Designing a minibinder against a Streptomyces PknH-like protein

How does a small protein hold on to a surface where oily, polar and charged groups lie side by side? That is the problem posed by this site on a PknH-like extracellular domain-containing protein from Streptomyces. Covering a nonpolar group releases water and usually pays, whereas covering a polar one has a cost unless the binder replaces the hydrogen bonds that water supplied.

The target sequence is: MRWRPISDPVTQPLDQDFGLNECVSVPGALVWQQQGFISARQTPAVQDTLSFPDEASARAAYRGVVDAMKGCAVKSRALQKQYGLLQDAEVRRTADISDTANGSAWMRSWNGVQGFSAPGDQTNHVYAVRHGRVLALLHFDEWAAKAAPSYDLRGDAAVLRTLGAQLAG

The starting design, a minibinder of 77 residues, is: MAMFRLNSEKDVVYLFKDGDTWYLVRRNKEISLADRVDIEAKTAEEAFELAIEELKSEGIDVEAIEKKKEEFLKAFS

A model of the two together, with the target as the first chain:
């Protein structure tokens, strides 16, 4: 879907690990920029852009994100068990690129629970793209309970390439 | 346009306007669960008050969020 900015970018130094979600913590970034977007379906998305001291650090951070996402379904289901919820969390890697930038996309899914989230199927979408010493993380939620088609995952590789081009300048 | 981010102990809350509709999005800090509630309001103050009522009905401690009311209103003035 097409996103448009709904906030100005905010840039600040970073002196601690960057926490993306319960699965992913990114160490070693020096600068963090965040910008909010909204889709035509009124779904907010957040882009977190992390700058590292060098390309090697950014490559390591990107690899760390990919590795952390491999274990994310198991970790998410363990947390669901801890909260007494149905252990139905899933994580699927939906795209990757490795031409001029490294990039990966994932879809996370679970059934919503009254008092914790909207009821019905819910997905969370994560895109990670590294170019040079910069790592961009774009993420947003979708709620299948709305009377609209599911988010089209076939565009995920194009999203990665768009982010890569953005970072390349 | 603005996206106003608010925090409680266990949740991150976004309150923003797009077009004529206000949106409240709540994301749990411990597990990636989120909820979106559409709010019909004519003013930013009404939207904020309705958002607080919604959060209270969900059992969320709104004390820190209520303290941000004036900051929120300035962002949408």
């Amino acid at each position: 879907m097409r996103w448009r900015p709904i906030s100005d970018p905010v840039t600040q130094p970073l002196d601690q690990d960057f926490g993306l979600n319960e699965c992913v913590s990114v160490p070693g970034a020096l600068v963090w920029q965040q910008q909010g977007f909204i889709s035509a379906r009124q779904t907010p998305a957040v882009q977190d852009t992390l700058s590292f001291p060098d390309e090697a650090s950014a490559r390591a951070a990107y690899r760390g994100v990919v590795d952390a996402m491999k274990g994310c379904a198991v970790k998410s289901r363990a947390l669901q068990k801890q909260y007494g919820l149905l252990q139905d969390a899933e994580v699927r890697r939906t795209a990757d690129i490795s031409d001029t930038a490294n990039g990966s996309a994932w879809m996370r899914s679970w059934n919503g629970v009254q008092g914790f989230s909207a009821p019905g199927d819910q997905t969370n979408h994560v895109y990670a793209v590294r170019h040079g010493r910069v790592l961009a993380l774009l993420h947003f939620d979708e709620w299948a309970a709305k009377a609209a088609p599911s988010y089209d995952l076939r565009g995920d590789a194009a999203v990665l390439r768009t982010l890569g081009a953005q970072l390349a300048g | 346009m603005a996206m106003f981010r608010l925090n409680s102990e266990k949740d991150v809350v976004y309150l923003f306007k797009d077009g004529d509709t206000w949106y409240l999005v709540r994301r749990n800090k411990e597990i990636s669960l989120a909820d979106r509630v559409d709010i019909e309001a004519k003013t930013a103050e009404e939207a904020f008050e309705l958002a607080i009522e919604e959060l209270k009905s969900e059992g969320i401690d709104v004390e820190a969020i209520e303290k941000k009311k004036e900051e929120f209103l300035k962002a949408f003035s």

All structures here are computed, and each outcome reflects a prediction about the interface rather than a measured affinity. Each step edits the running best, which at first is the starting design, a protein with no reliably predicted position on the target.

1. What happens with asparagine in place of Thr43, in a binder loop? The threonine has no known partners, since the binder's placement is uncertain. Predicted binding is about the same, and the edit is dropped. Exchanging one small polar side chain for another leaves the placement unresolved.

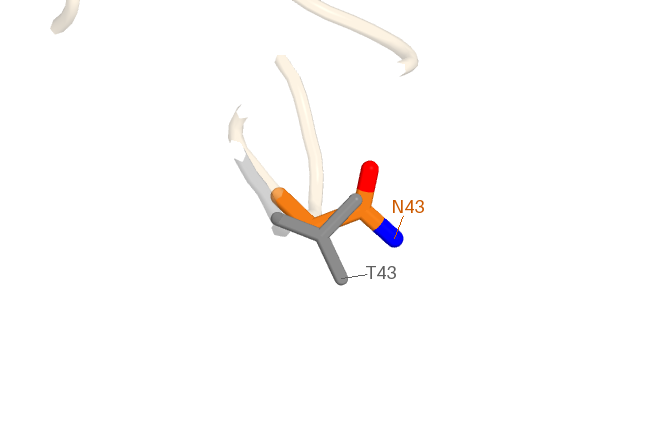
Asparagine (orange) in place of binder Thr43 (gray), with no target residue, blue in these close-ups, near enough to be drawn. Here and below, any dashes link polar atoms that lie close in one sampled model; some don't hold up in repeat predictions, and the text doesn't count them.

2. Does aspartate in place of Met1 make a difference? This loop residue at the start of the binder has no contacts that can be assigned. The predicted effect is neutral, so the running best stays. The new aspartate grazes target Ile6, apparently too light a touch to matter.

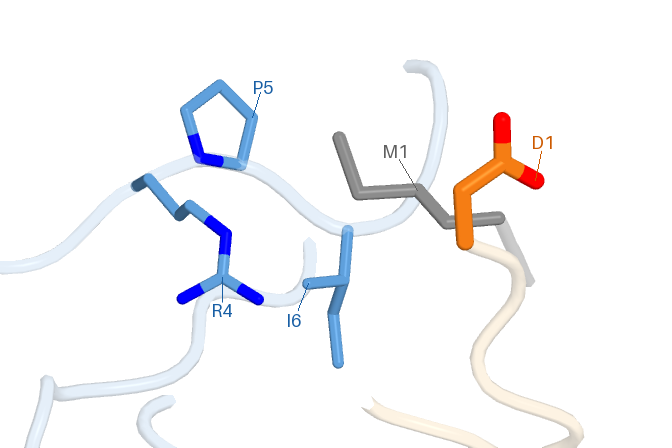
Aspartate in place of binder Met1, with target Arg4, Pro5 and Ile6.

3. What about aspartate in place of Ala2, in the binder's first strand, together with glutamine in place of Arg36, in its fourth? Neither old residue has an established partner. The pair is computed to make little difference and is set aside. The binder becomes more negative but still finds no definite position.

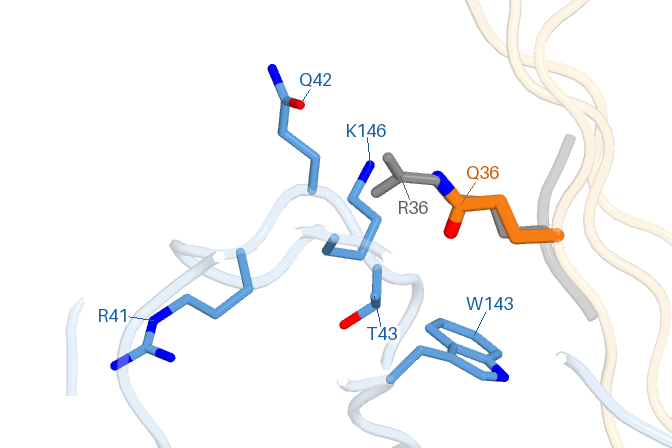
Glutamine in place of binder Arg36, with target Gln42, Trp143 and Lys146 among its neighbors.

4. How does the binder fare with isoleucine in place of Val25 and arginine in place of Ala34? These residues sit in the third and fourth strands, again without reliable contacts. The design is predicted to bind more weakly, and both edits are discarded. Each adds bulk, but with the placement still uncertain, contacts cannot explain the loss.

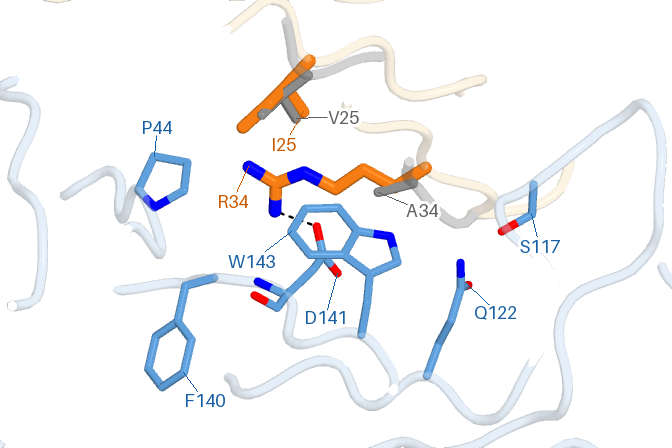
Isoleucine in place of binder Val25 and arginine in place of Ala34, with target residues including Pro44, Ser117, Asp141 and Trp143.

5. Does leucine in place of Phe16, in the second strand, change anything? What the ring touches is unknown at this stage. Predicted binding is essentially unchanged, and phenylalanine stays. Because neither version settles on the target, this step says little about what the position would need in a formed interface.

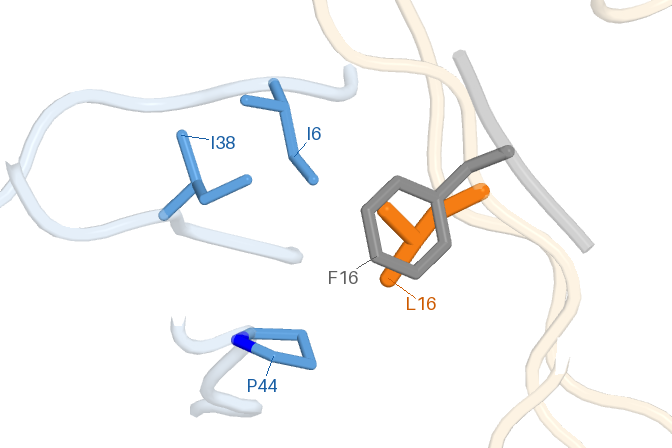
Leucine in place of binder Phe16, with target Ile6, Ile38 and Pro44.

6. What follows from aspartate in place of Met1 combined with glycine in place of Ala2? Neither old residue has a dependable contact. The predicted effect is large and positive, and this design becomes the running best. Binder Gly2 forms a backbone-to-backbone hydrogen bond with target Ile6, while binder Asp1 brushes target Arg4 and Ile6. Aspartate alone is neutral in step 2, so adding glycine makes the difference, though it is untested without the aspartate. Glycine allows backbone angles that other residues resist, which may let this strand line up with the target's backbone.

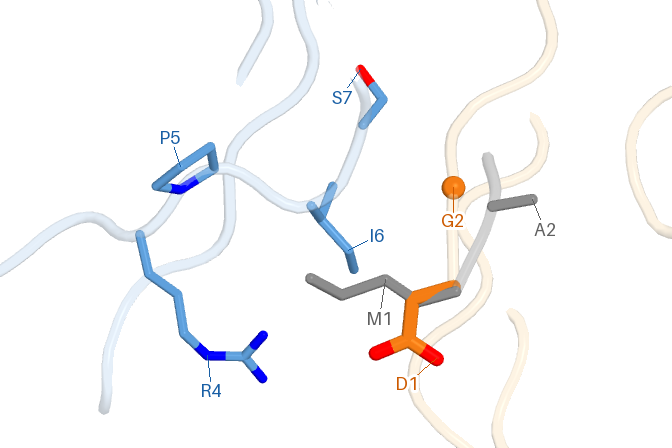
Aspartate in place of binder Met1 and glycine in place of Ala2, with target Arg4, Pro5, Ile6 and Ser7.

7. How does the fourth strand respond to threonine in place of Ser32 and tyrosine in place of Asp35? In the running best, the serine hydrogen-bonds to target Glu22 and the aspartate rests against target Ala118. The pair is computed to be strongly unfavorable and is dropped. The binder no longer has a well-defined position. Larger side chains may crowd a closely fitted strand, but either edit could be responsible.

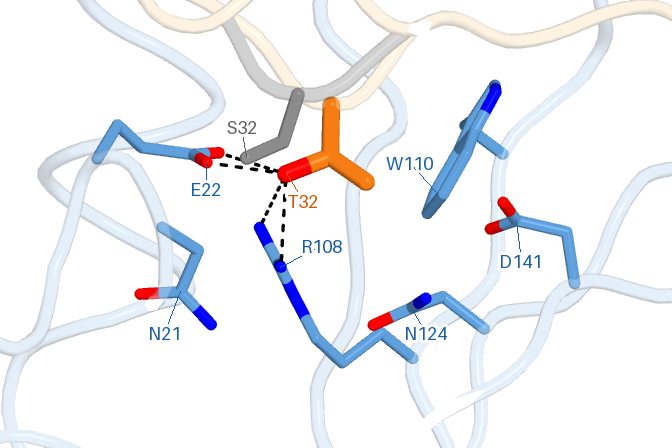
Threonine in place of binder Ser32, with target residues including Glu22, Arg108 and Trp110.

8. What comes of glutamate in place of Tyr14, in the second strand, with lysine in place of Asp35? The tyrosine hydrogen-bonds to target Gln34 and lies against target Val46, and the aspartate meets target Ala118. The design is predicted to bind much more weakly, so neither edit is kept. The glutamate loses the hydrogen bond and only skims Val46, while the lysine lies against target Ser117. Binder Arg36 leaves target Lys146. Binder Met3 reaches target Val46 and binder Arg5 gains a salt bridge to target Asp48, but these do not compensate. Putting a charge beside a nonpolar valine is plausibly costly, although the lysine may share the blame.

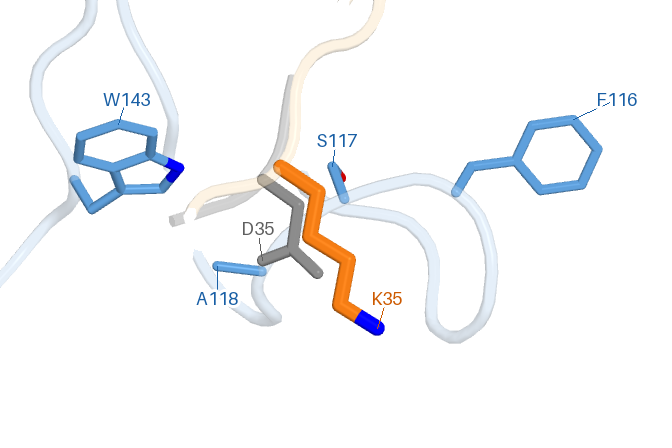
Lysine in place of binder Asp35, with target Phe116, Ser117, Ala118 and Trp143.

9. What does histidine in place of Asn28 do? The asparagine, in the third strand, makes no lasting contact with the target. The design is predicted to bind more tightly and becomes the running best. The histidine ring settles against target Tyr83 and Phe116, probably giving these aromatic residues a broader face than the small amide could. Elsewhere, binder Tyr14 gains packing with target Gln34, as does binder Leu33 with target Val113. Binder Arg27 also no longer sits close to the like charge of target Arg108, which may help.

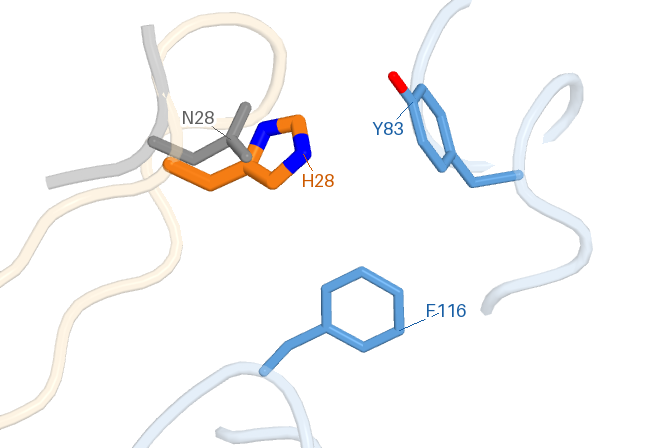
Histidine in place of binder Asn28, with target Tyr83 and Phe116.

10. What does lysine in place of Asp35 do on its own? The aspartate now nestles against Ser117 and Ala118 in a target loop. The predicted effect is negative, and aspartate stays. Lysine makes only glancing contact with those residues and target Trp143. Binder Arg36 loses its backbone hydrogen bond to target Lys146, and binder Tyr23 comes away from target Pro44. A short side chain seems to fit here better than a long one, which would also agree with steps 7 and 8. The reversed charge may contribute too.

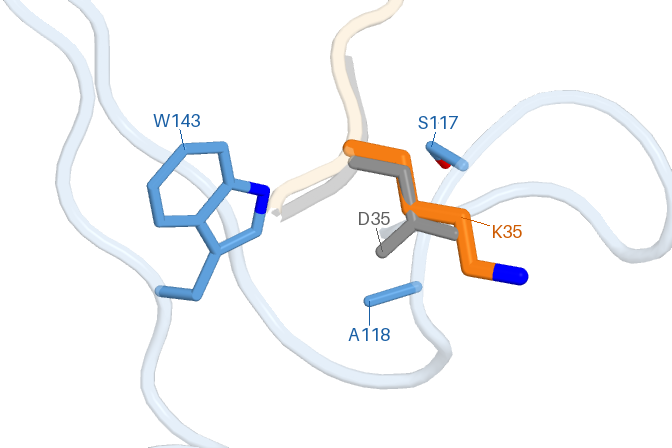
Lysine in place of binder Asp35, with target Ser117, Ala118 and Trp143.

11. How does leucine in place of Phe16 behave in the present running best? The ring here covers target Pro44, Ala45 and Val46. The edit is computed to be unfavorable and is discarded. Leucine touches target Ile6 and Pro44 but gives up the other contacts. Binder Met3 picks up target Val46, while packing is lost between binder Tyr14 and target Gln34 and between binder Asp18 and target Ile38. The flat ring likely spans this strand better than a branched chain. The same edit is neutral in step 5, so a result can depend on whether an interface has formed.

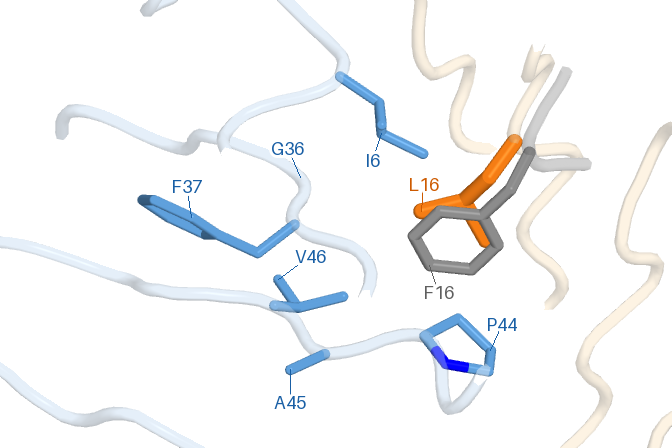
Leucine in place of binder Phe16, with target residues including Ile6, Pro44, Ala45 and Val46.

12. What is the effect of phenylalanine in place of Met3 alongside lysine in place of Asp35? The methionine, in the first strand, lies along target Gln34, Gln35 and Gly36, and the aspartate against target Ser117 and Ala118. The design is predicted to bind more weakly and is set aside. Both new residues keep those partners, and the phenylalanine adds target Val46. However, binder Tyr14 loses its hydrogen bond and packing with target Gln34, and the backbone bond from binder Arg36 to target Lys146 disappears again. Step 10 suggests that the lysine could be enough to explain the decline.

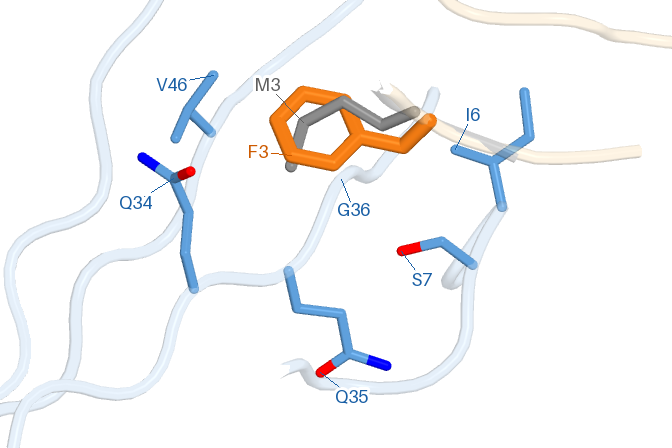
Phenylalanine in place of binder Met3, with target residues including Gln34, Gln35, Gly36 and Val46.

13. And if phenylalanine in place of Met3 is paired with alanine in place of Glu70? The methionine touches target Gln34 through Gly36, while the glutamate, in the binder's second helix, has no persistent partner on the target. Predicted binding is about level, and the running best stays. The alanine makes no lasting contact either. The ring again reaches target Val46 as binder Tyr14 loses packing with target Gln34, perhaps an even trade. Phenylalanine thus seems tolerated, which further implicates the lysine in step 12.

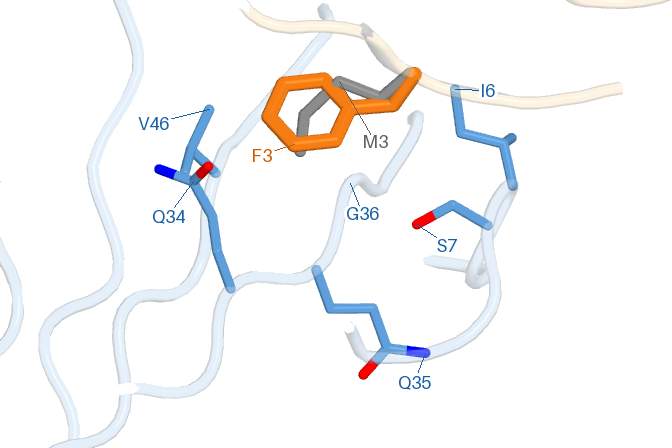
Phenylalanine in place of binder Met3, beside target Ile6, Ser7, Gln34, Gln35, Gly36 and Val46.

14. Where do histidine in place of Arg5 and aspartate in place of Ser32 lead? The arginine, in the first strand, leans on target Trp32 and hydrogen-bonds to target Gln34. The serine hydrogen-bonds to target Glu22 and Arg108 and touches target Trp110. The predicted effect is strongly negative, and neither edit is kept. Histidine retains the arginine's partners, though binder Tyr14 loses hold of target Gln34. Aspartate forms a salt bridge with target Arg108 but also sits near the negative charge of target Glu22. A small neutral hydroxyl can serve both charges, so repulsion is a plausible cause, although the two edits are not separated.

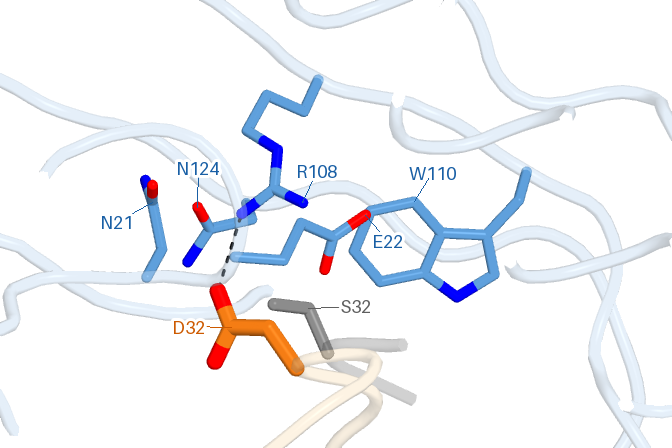
Aspartate in place of binder Ser32, with target Asn21, Glu22, Arg108, Trp110 and Asn124.

15. What happens with serine in place of Arg27 and lysine in place of Glu30? The arginine, in the third strand, forms a salt bridge with target Asp141. The glutamate, in a loop, lies against target Tyr83 and hydrogen-bonds to it. The pair is computed to be very unfavorable and is dropped. Serine merely grazes target Leu20, and lysine skims target Leu79 and Tyr83. Binder His28 loses Tyr83 as well, and binder Ala34 and Arg36 lose their backbone bonds to target Trp143 and Lys146. Removing the salt bridge, the hydrogen bond or both probably loosens this whole region.

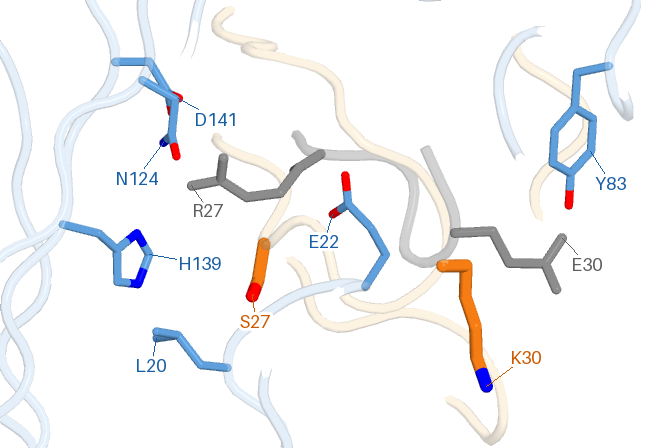
Serine in place of binder Arg27 and lysine in place of Glu30, with target residues including Leu20, Tyr83 and Asp141.

16. How do tyrosine in place of Asp1 and serine in place of Leu33 play out? The aspartate rests on target Ile6, and the leucine, in the fourth strand, sits among target Trp110, Val113, Phe116 and Ser117. The predicted effect is roughly neutral, so the running best stays. Tyrosine keeps Ile6 and adds packing and hydrogen bonds with target Ser7, through its backbone, and Asp8. Serine retains only target Phe116 and Ser117. Among other shifts, binder Arg27 gains a hydrogen bond to target His139, while binder Tyr14 loses target Gln34. Gains may offset losses, so neither edit can be assumed neutral alone.

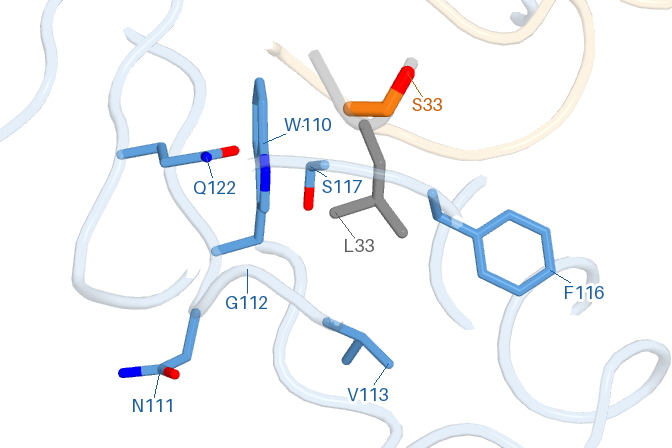
Serine in place of binder Leu33, with target residues including Trp110, Val113, Phe116 and Ser117.

The overall best design comes from step 9 and carries aspartate in place of Met1, glycine in place of Ala2 and histidine in place of Asn28. It has a confidently modelled interface and is predicted to bind much more tightly than the start.

Its sequence is: DGMFRLNSEKDVVYLFKDGDTWYLVRRHKEISLADRVDIEAKTAEEAFELAIEELKSEGIDVEAIEKKKEEFLKAFS

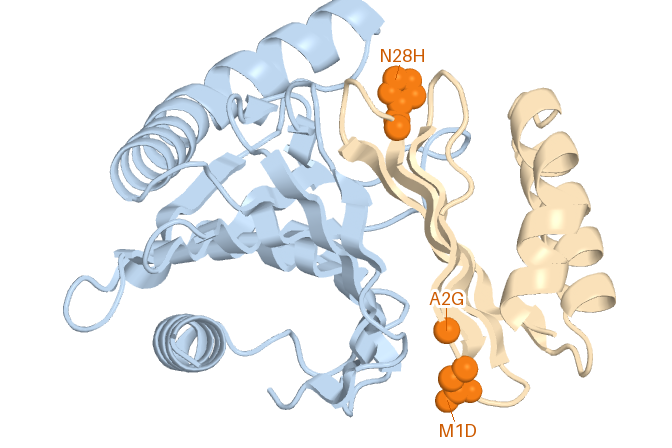
The whole final complex, with the target in pale blue, the binder in pale orange and the side chains that differ from the start as orange spheres.

What, then, does this target want? The predictions favor glycine at binder position 2, bonded to the backbone of target Ile6, and rings against the target's nonpolar surfaces: binder Phe16 over target Pro44 through Val46, and binder His28 against target Tyr83 and Phe116. They also favor the short aspartate at binder position 35, while position 3 appears to accept methionine or phenylalanine.

With less certainty, because the evidence comes from paired edits, they favor binder Tyr14 at target Gln34, binder Arg27 opposite target Asp141, binder Glu30 at target Tyr83, and the small hydroxyl of binder Ser32 between target Glu22 and Arg108. They argue against lysine at binder position 35 and leucine at 16, and suggest caution with a negative charge at 14 or 32, added bulk at 32 or 35, and any edit that breaks the backbone hydrogen bonds between the binder's fourth strand and the target.